Mutations in an antibody Fv modelled against a VapC family toxin

The target was a bacterial VapC family toxin from a type II toxin-antitoxin system.

Target sequence: MLDTHVWFWYLVGSDRLPPGLRDAIDDALGELWLSPISVWELCMLDERGRVRLEPDRRSWVEEALGRLPLEEASLNREVALVSSEVELAQRDPADRFLAATALVFGLTLLTVDERLTNAPGIPTRSS

Starting Fv, with the heavy and light chains each numbered sequentially: VH: EVQLQQSGPELVKPGASVKMSCKASGYTFTSYEINWVKQSHGKSLEWIGRIWPGIGRPFYNQKFKGKATLTVDKSSRTAHMELRSLTSADSALYFCVRRRLVGISDNDYWGQGTTVTVSS VL: DILLTQSPAILSVSPGERVSFSCRASQSVGSSLHWYQQRTNGSPRLVIKYASTLASGIPSRFSGSGSGTDFTLSINSVESEDIADYYCQQDNYSTSTFGGGTKLEIK

Here is the predicted structure of the unmutated complex.
Amino acid sequence: MLDTHVWFWYLVGSDRLPPGLRDAIDDALGELWLSPISVWELCMLDERGRVRLEPDRRSWVEEALGRLPLEEASLNREVALVSSEVELAQRDPADRFLAATALVFGLTLLTVDERLTNAPGIPTRSS
Amino acid sequence: EVQLQQSGPELVKPGASVKMSCKASGYTFTSYEINWVKQSHGKSLEWIGRIWPGIGRPFYNQKFKGKATLTVDKSSRTAHMELRSLTSADSALYFCVRRRLVGISDNDYWGQGTTVTVSS
Amino acid sequence: DILLTQSPAILSVSPGERVSFSCRASQSVGSSLHWYQQRTNGSPRLVIKYASTLASGIPSRFSGSGSGTDFTLSINSVESEDIADYYCQQDNYSTSTFGGGTKLEIK
Repeated sequence: MLDTHVWFWYLVGSDRLPPGLRDAIDDALGELWLSPISVWELCMLDERGRVRLEPDRRSWVEEALGRLPLEEASLNREVALVSSEVELAQRDPADRFLAATALVFGLTLLTVDERLTNAPGIPTRSS
Repeated sequence: EVQLQQSGPELVKPGASVKMSCKASGYTFTSYEINWVKQSHGKSLEWIGRIWPGIGRPFYNQKFKGKATLTVDKSSRTAHMELRSLTSADSALYFCVRRRLVGISDNDYWGQGTTVTVSS
Repeated sequence: DILLTQSPAILSVSPGERVSFSCRASQSVGSSLHWYQQRTNGSPRLVIKYASTLASGIPSRFSGSGSGTDFTLSINSVESEDIADYYCQQDNYSTSTFGGGTKLEIK
């Protein structure tokens, strides 16, 4: 499962994506997952000026989802319940939902976020 | 540094086929797509199609379906385009272009082009 | 298919003059319209992306404007190095289309 920044960096060819994660994505093509939370989070990053989704958010996201095959890791009731139970030190709802989604779907979360990689019991890969 | 080395000029007979290559280096081949563009003598540019080496699935401009075939060889980091049933209208300069998967980038890279001349 | 019509076919101007290139789309492309420069024997080079964003390494004398169907590339003070052919491109989810080009000549 791709976190928001890893998903974005892969699609735009960013040097910020660690080579180990790029290799992991390349090796797992056809087995990649994305949460709807990552779509929402990317839109918020664009609203805050942290990324630029040209020409607009909807067009960018539609192209992105058409280019890279991804399974949807749905926001279901179990994800919502597990999100209240994950042990994260911060209040970020997106991180809680991403962690919960990885647990419920039995996925490894590809991320560089230390708040997630340091979380106990959350399967992550950062390199 | 990024390089796209395209194969040399082709002189071919009408009705024949030609296969040209685009060898990539200096970047991760499966992380970017290859686009193909035709430039005719009148300077017109036409997009032929794209192929992403990650999956190897081509996508074509409708005008070039049945004319062009796009393939990739991951082991040699090479993209290929085959043109079939050649006519004088296929005489052109053909570019391969490395592009990121989503959107236009300052870092998009154009090969030097392959000239195809169909003798009639 | 989206058609891009560039006009005029040839622009002939003196050094230091302002010049404008026109590109018209057959249907709205929003701001997904890009401009390329191609010098003799060269490959196309990105000048403007997304209607108005200057590409990296392109002089500030270049600018782009427009949205929807009508787009303009401008050079506010033409230099001899700007002699080239100029192409507009639309690029969407499914297809990519180029205009027929405008040749810039210096008198």

All structures and binding outcomes here are computed predictions, and none was tested by experiment.

Step 1. Heavy Y32H/R100W/L101T ranked lower than the starting design, which remained the parent sequence. In the parent, heavy Y32 hydrogen-bonded to the backbone of target G13, heavy R100 lay against target V12, and heavy L101 covered target Y10 and L11 while pairing backbones with L11. The variant could not be placed reliably, so its contacts are unknown. Shorter side chains at heavy 32 and 101 may have loosened the hold on this largely nonpolar stretch.

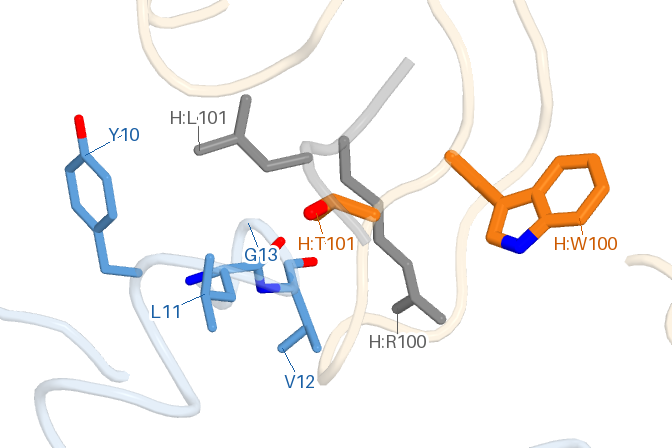
Heavy L101T and R100W laid onto the parent pose near target Y10, L11, V12 and G13, with old side chains gray, new ones orange and target residues blue. These views use one predicted model apiece and draw its polar contacts as dashes; the discussion ignores those that don't recur across predictions.

Step 2. Heavy R50L with light S31D/Y50G was predicted to weaken binding and gave no dependable pose. Leucine removed the positive charge that heavy R50 had held close to target R67. However, glycine removed the light Y50 ring from target E54 and P55, and light S31, which had grazed P55, became acidic. These changes may have outweighed any relief of repulsion.

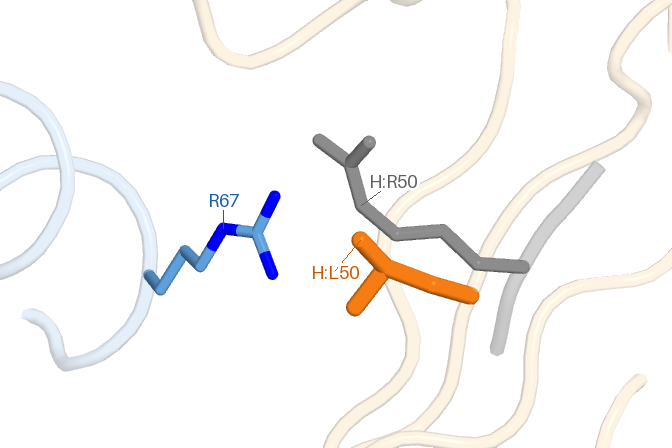
Heavy R50L beside target R67.

Step 3. Heavy G54N/R100K with light Y50G ranked below the parent sequence. Heavy G54 had made only marginal contact with target L29, and lysine preserved the charge of heavy R100, which had rested on target V12. Loss of the light Y50 ring was again a plausible cause, though the uncertain pose left this unresolved.

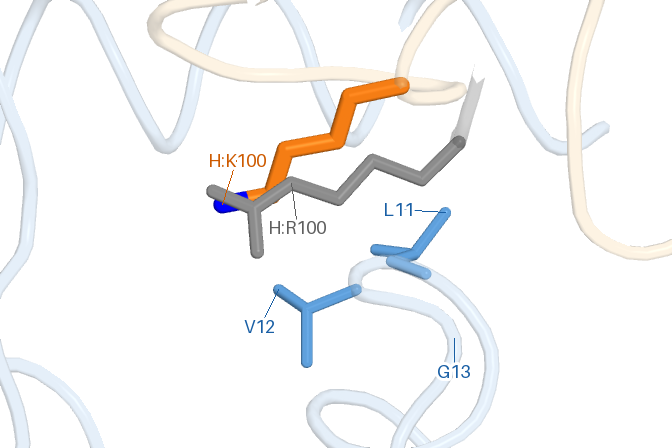
Heavy R100K laid onto the parent pose near target L11, V12 and G13.

Step 4. Heavy Y32S/E33W/G54S was predicted to bind worse, and its position on the target was poorly defined. Tryptophan could not reproduce the salt bridge from heavy E33 to target R67, and serine was probably too short to reach target G13 as heavy Y32 had.

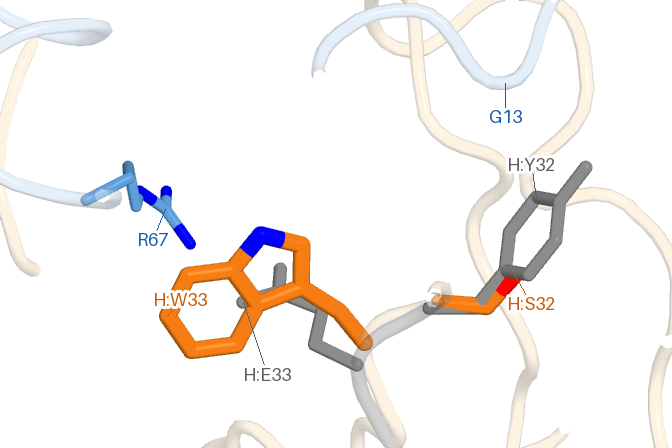
Heavy E33W and Y32S laid onto the parent pose near target G13 and R67.

Step 5. Heavy Y32T/E33Q/R100Y was predicted to be damaging. Glutamine kept the approximate shape of heavy E33 but lacked the charge that complemented target R67. Threonine shortened the side chain facing target G13, and tyrosine introduced a ring where heavy R100 had met target V12. No reliable complex emerged to distinguish these effects.

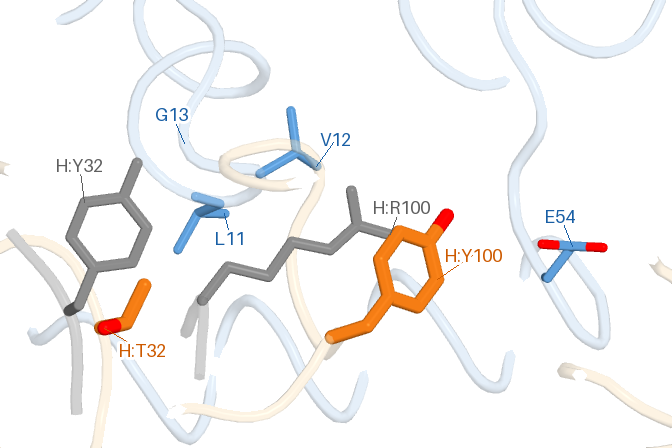
Heavy R100Y and Y32T laid onto the parent pose near target L11, V12, G13 and E54.

Step 6. Heavy T30H/W52I/R100W was predicted to bind more weakly, leaving the starting design as the parent sequence. Heavy T30 had hydrogen-bonded to target D26, and heavy W52 had spread across target Y10, L29, L68 and P69. The new pose was uncertain, but isoleucine seemed unlikely to cover as much of this hydrophobic surface as the indole ring.

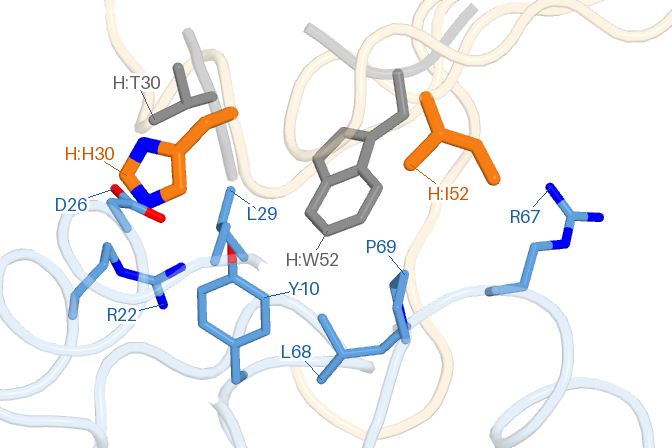
Heavy W52I and T30H laid onto the parent pose near target Y10, R22, D26, L29 and R67 to P69.

Step 7. Heavy S31G/G54P/R100P was predicted to bind far more tightly and became the parent sequence. Heavy P54 packed against target D26, whereas the glycine had only brushed target L29. Heavy P100 kept the contact with target V12, while heavy G31 gave up the serine's hydrogen bond to target R22.

Neighboring contacts also shifted. Heavy I55 moved from target P69 to L29, heavy L101 exchanged target Y10 for R67, and light Y93 lost contact with target E63. Light K49 gained a salt bridge to target E54. Proline restricts the backbone and may have held the heavy CDR-H2 and CDR-H3 loops in favorable shapes, which the earlier replacements at these positions could not do. No mutation was tested alone, so the credit belongs to the set.

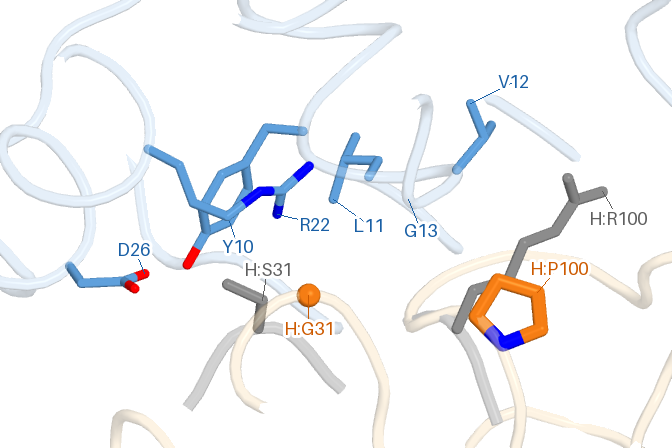
Heavy R100P and S31G near target Y10 to G13, R22 and D26.

Step 8. Heavy D106E with light S32K/A55L was predicted to strengthen binding and was carried forward. Light S32 had scarcely reached target P55, whereas the longer lysine lay against it and formed a salt bridge with target E63. Heavy 106 and light 55 made no persistent target contact before or after. The lysine, pairing a nonpolar stem with a positive tip, was the likeliest contributor, although it was not isolated.

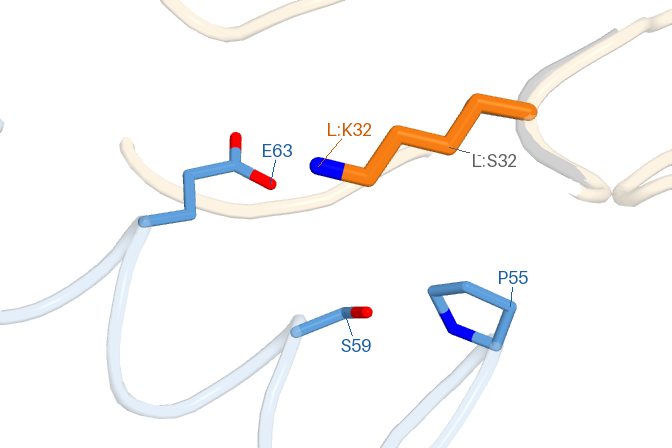
Light S32K near target P55, S59 and E63.

Step 9. Heavy E33Q/P54G with light Y50T ranked far lower than the parent sequence and could not be positioned with confidence. It removed the heavy-chain charge paired with target R67, the proline resting on target D26, and the light-chain ring covering target E54 and P55. Weakening these separate sites together may explain the size of the decline.

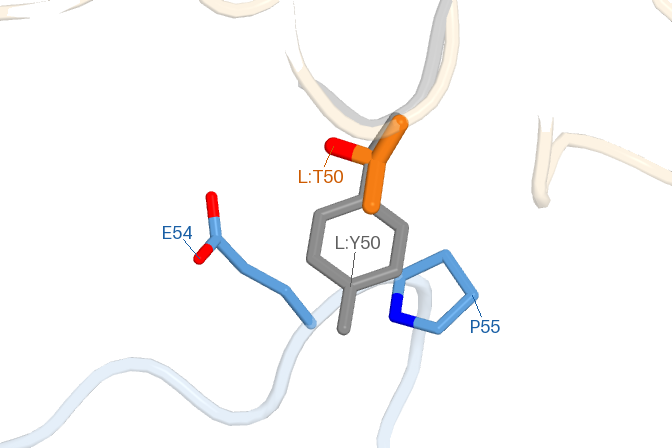
Light Y50T laid onto the parent pose near target E54 and P55.

Step 10. Heavy T28W with light T53K/Y93L was predicted to bind worse and was not kept. In the current parent, both threonines touched the target only lightly. Heavy W28 now packed against target R22, and light K53 formed a salt bridge with target E54. Light Y93 had by this stage settled against target E63, G66 and R67, and leucine kept those contacts. The contacts, which appeared richer, did not explain the outcome.

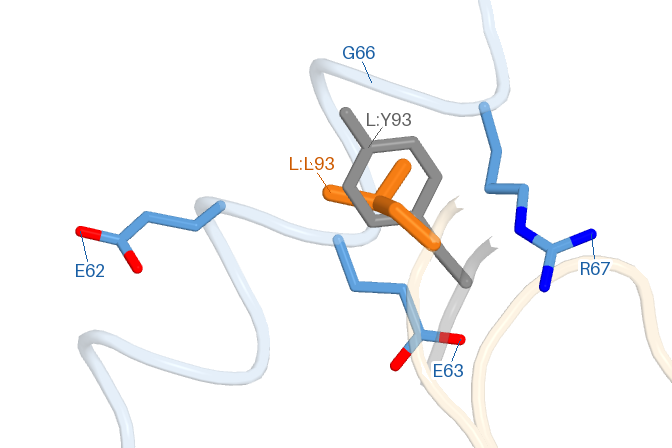
Light Y93L near target E62, E63, G66 and R67.

Step 11. Heavy I55L with light N92S/Y93E was predicted to be advantageous and became the parent sequence. Heavy L55 lay against target L29, as isoleucine had. Light 92 lost a faint contact with target R67, and light 93 no longer engaged target E63, G66 or R67. Leucine may have fitted L29 better, but the contacts gave no clear reason for the gain. They did suggest that packing by light 93 was dispensable.

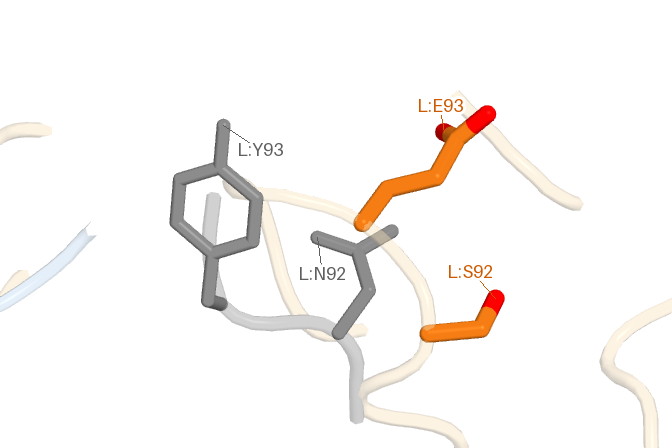
Light Y93E and N92S, with the old binder laid onto the new pose and no target residue close enough to be drawn.

Step 12. Heavy W52L/V102F with light Y50M was predicted to bind much more weakly and yielded no trustworthy pose. Heavy V102 had nestled among target L11, W60, E63, A64 and R67, with its backbone hydrogen-bonded to that of L11. Phenylalanine may have been too large for this pocket. The variant also lost the heavy W52 ring, which by then rested on target Y10, and the light Y50 ring over target E54 and P55.

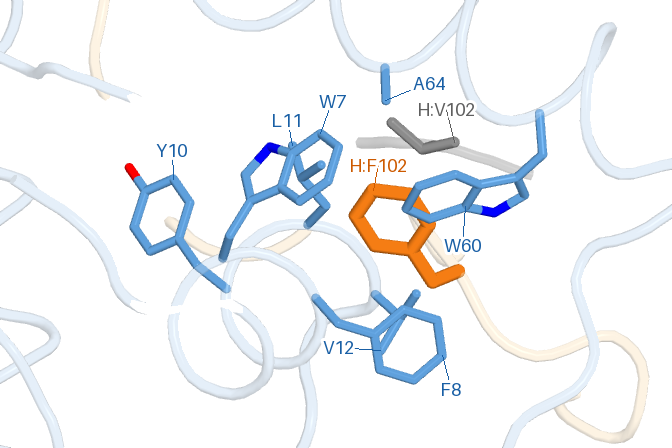
Heavy V102F laid onto the parent pose near target W7, F8, Y10, L11, V12, W60 and A64.

Step 13. Heavy R50Y/L101F with light Y50I ranked lower than the parent sequence. Tyrosine at heavy 50 replaced the like-charge approach to target R67 with a hydrogen bond. Heavy F101 kept the contacts with target L11 and R67 and reached L68, but lost the backbone pairing with L11. Heavy G103 also lost its backbone hydrogen bond to target E63, and light I50 retained target P55 but not E54. The larger ring at heavy 101 may have displaced CDR-H3, costing more than the new contacts returned.

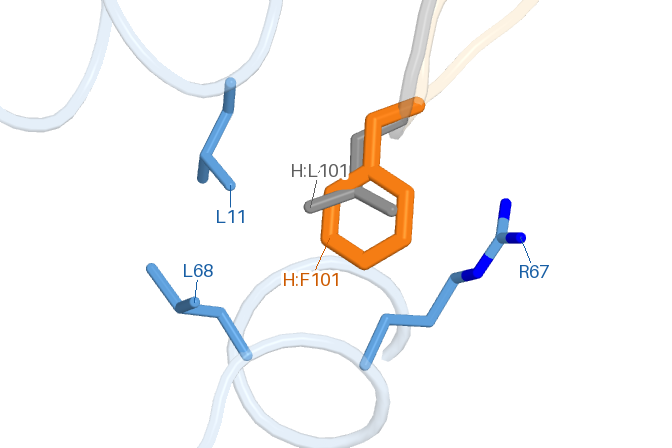
Heavy L101F near target L11, R67 and L68.

Step 14. Heavy Y32Q/R50D/P54Y was predicted to be severely damaging, and its pose was unresolved. Aspartate at heavy 50 could in principle have attracted target R67, but it was much shorter than the arginine that had packed there. The variant also lost the heavy Y32 ring at target G13 and put a bulky, less constrained residue in place of the heavy-chain proline at target D26.

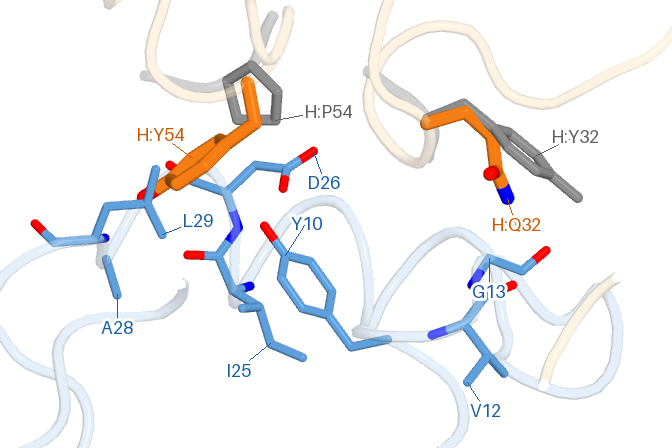
Heavy P54Y and Y32Q laid onto the parent pose near target Y10, V12, G13, I25, D26, A28 and L29.

The best design overall came from step 11. It carried heavy S31G/G54P/I55L/R100P/D106E and light S32K/A55L/N92S/Y93E, had a confidently modelled interface, and ranked far higher than the starting design.

Final sequence: VH: EVQLQQSGPELVKPGASVKMSCKASGYTFTGYEINWVKQSHGKSLEWIGRIWPPLGRPFYNQKFKGKATLTVDKSSRTAHMELRSLTSADSALYFCVRRPLVGISENDYWGQGTTVTVSS VL: DILLTQSPAILSVSPGERVSFSCRASQSVGSKLHWYQQRTNGSPRLVIKYASTLLSGIPSRFSGSGSGTDFTLSINSVESEDIADYYCQQDSESTSTFGGGTKLEIK

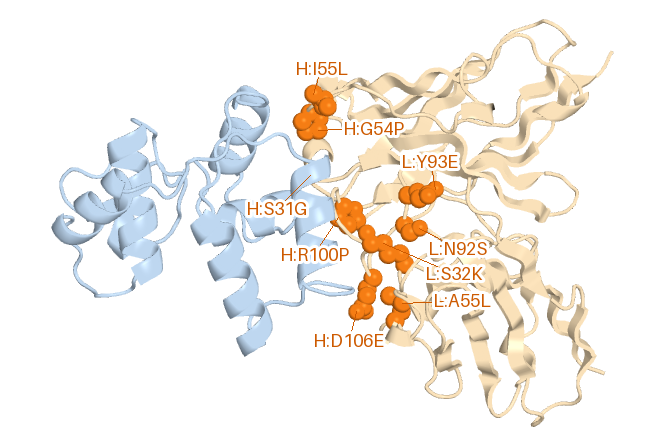
The final complex, with the target pale blue, the binder pale orange and side chains that differ from the start shown as orange spheres.

The predictions favored an interface centered on compact, nonpolar CDR-H3 residues: heavy P100 on target V12, heavy L101 against target L11 and R67, and heavy V102 between target L11 and the helix bearing W60, E63 and A64. Backbone hydrogen bonds secured this loop to target L11, E63 and R67. Around it, they favored aromatic rings at heavy 32 for target G13, heavy 52 for target Y10, and light 50 for target E54 and P55. Proline at heavy 54 and leucine at heavy 55 suited target D26 and L29. Complementary charges completed the site, with heavy E33 facing target R67, and light K32 and K49 facing target E63 and E54, respectively.

The predictions disfavored variants that put aromatic bulk at heavy 100 to 102, replaced the surrounding rings, or removed the heavy E33 charge. Neither replacing heavy R50, despite its like charge near target R67, nor adding peripheral contacts at heavy 28 and light 53 gave a higher-ranked design. Because every step combined mutations, these preferences remain inferences for any single position.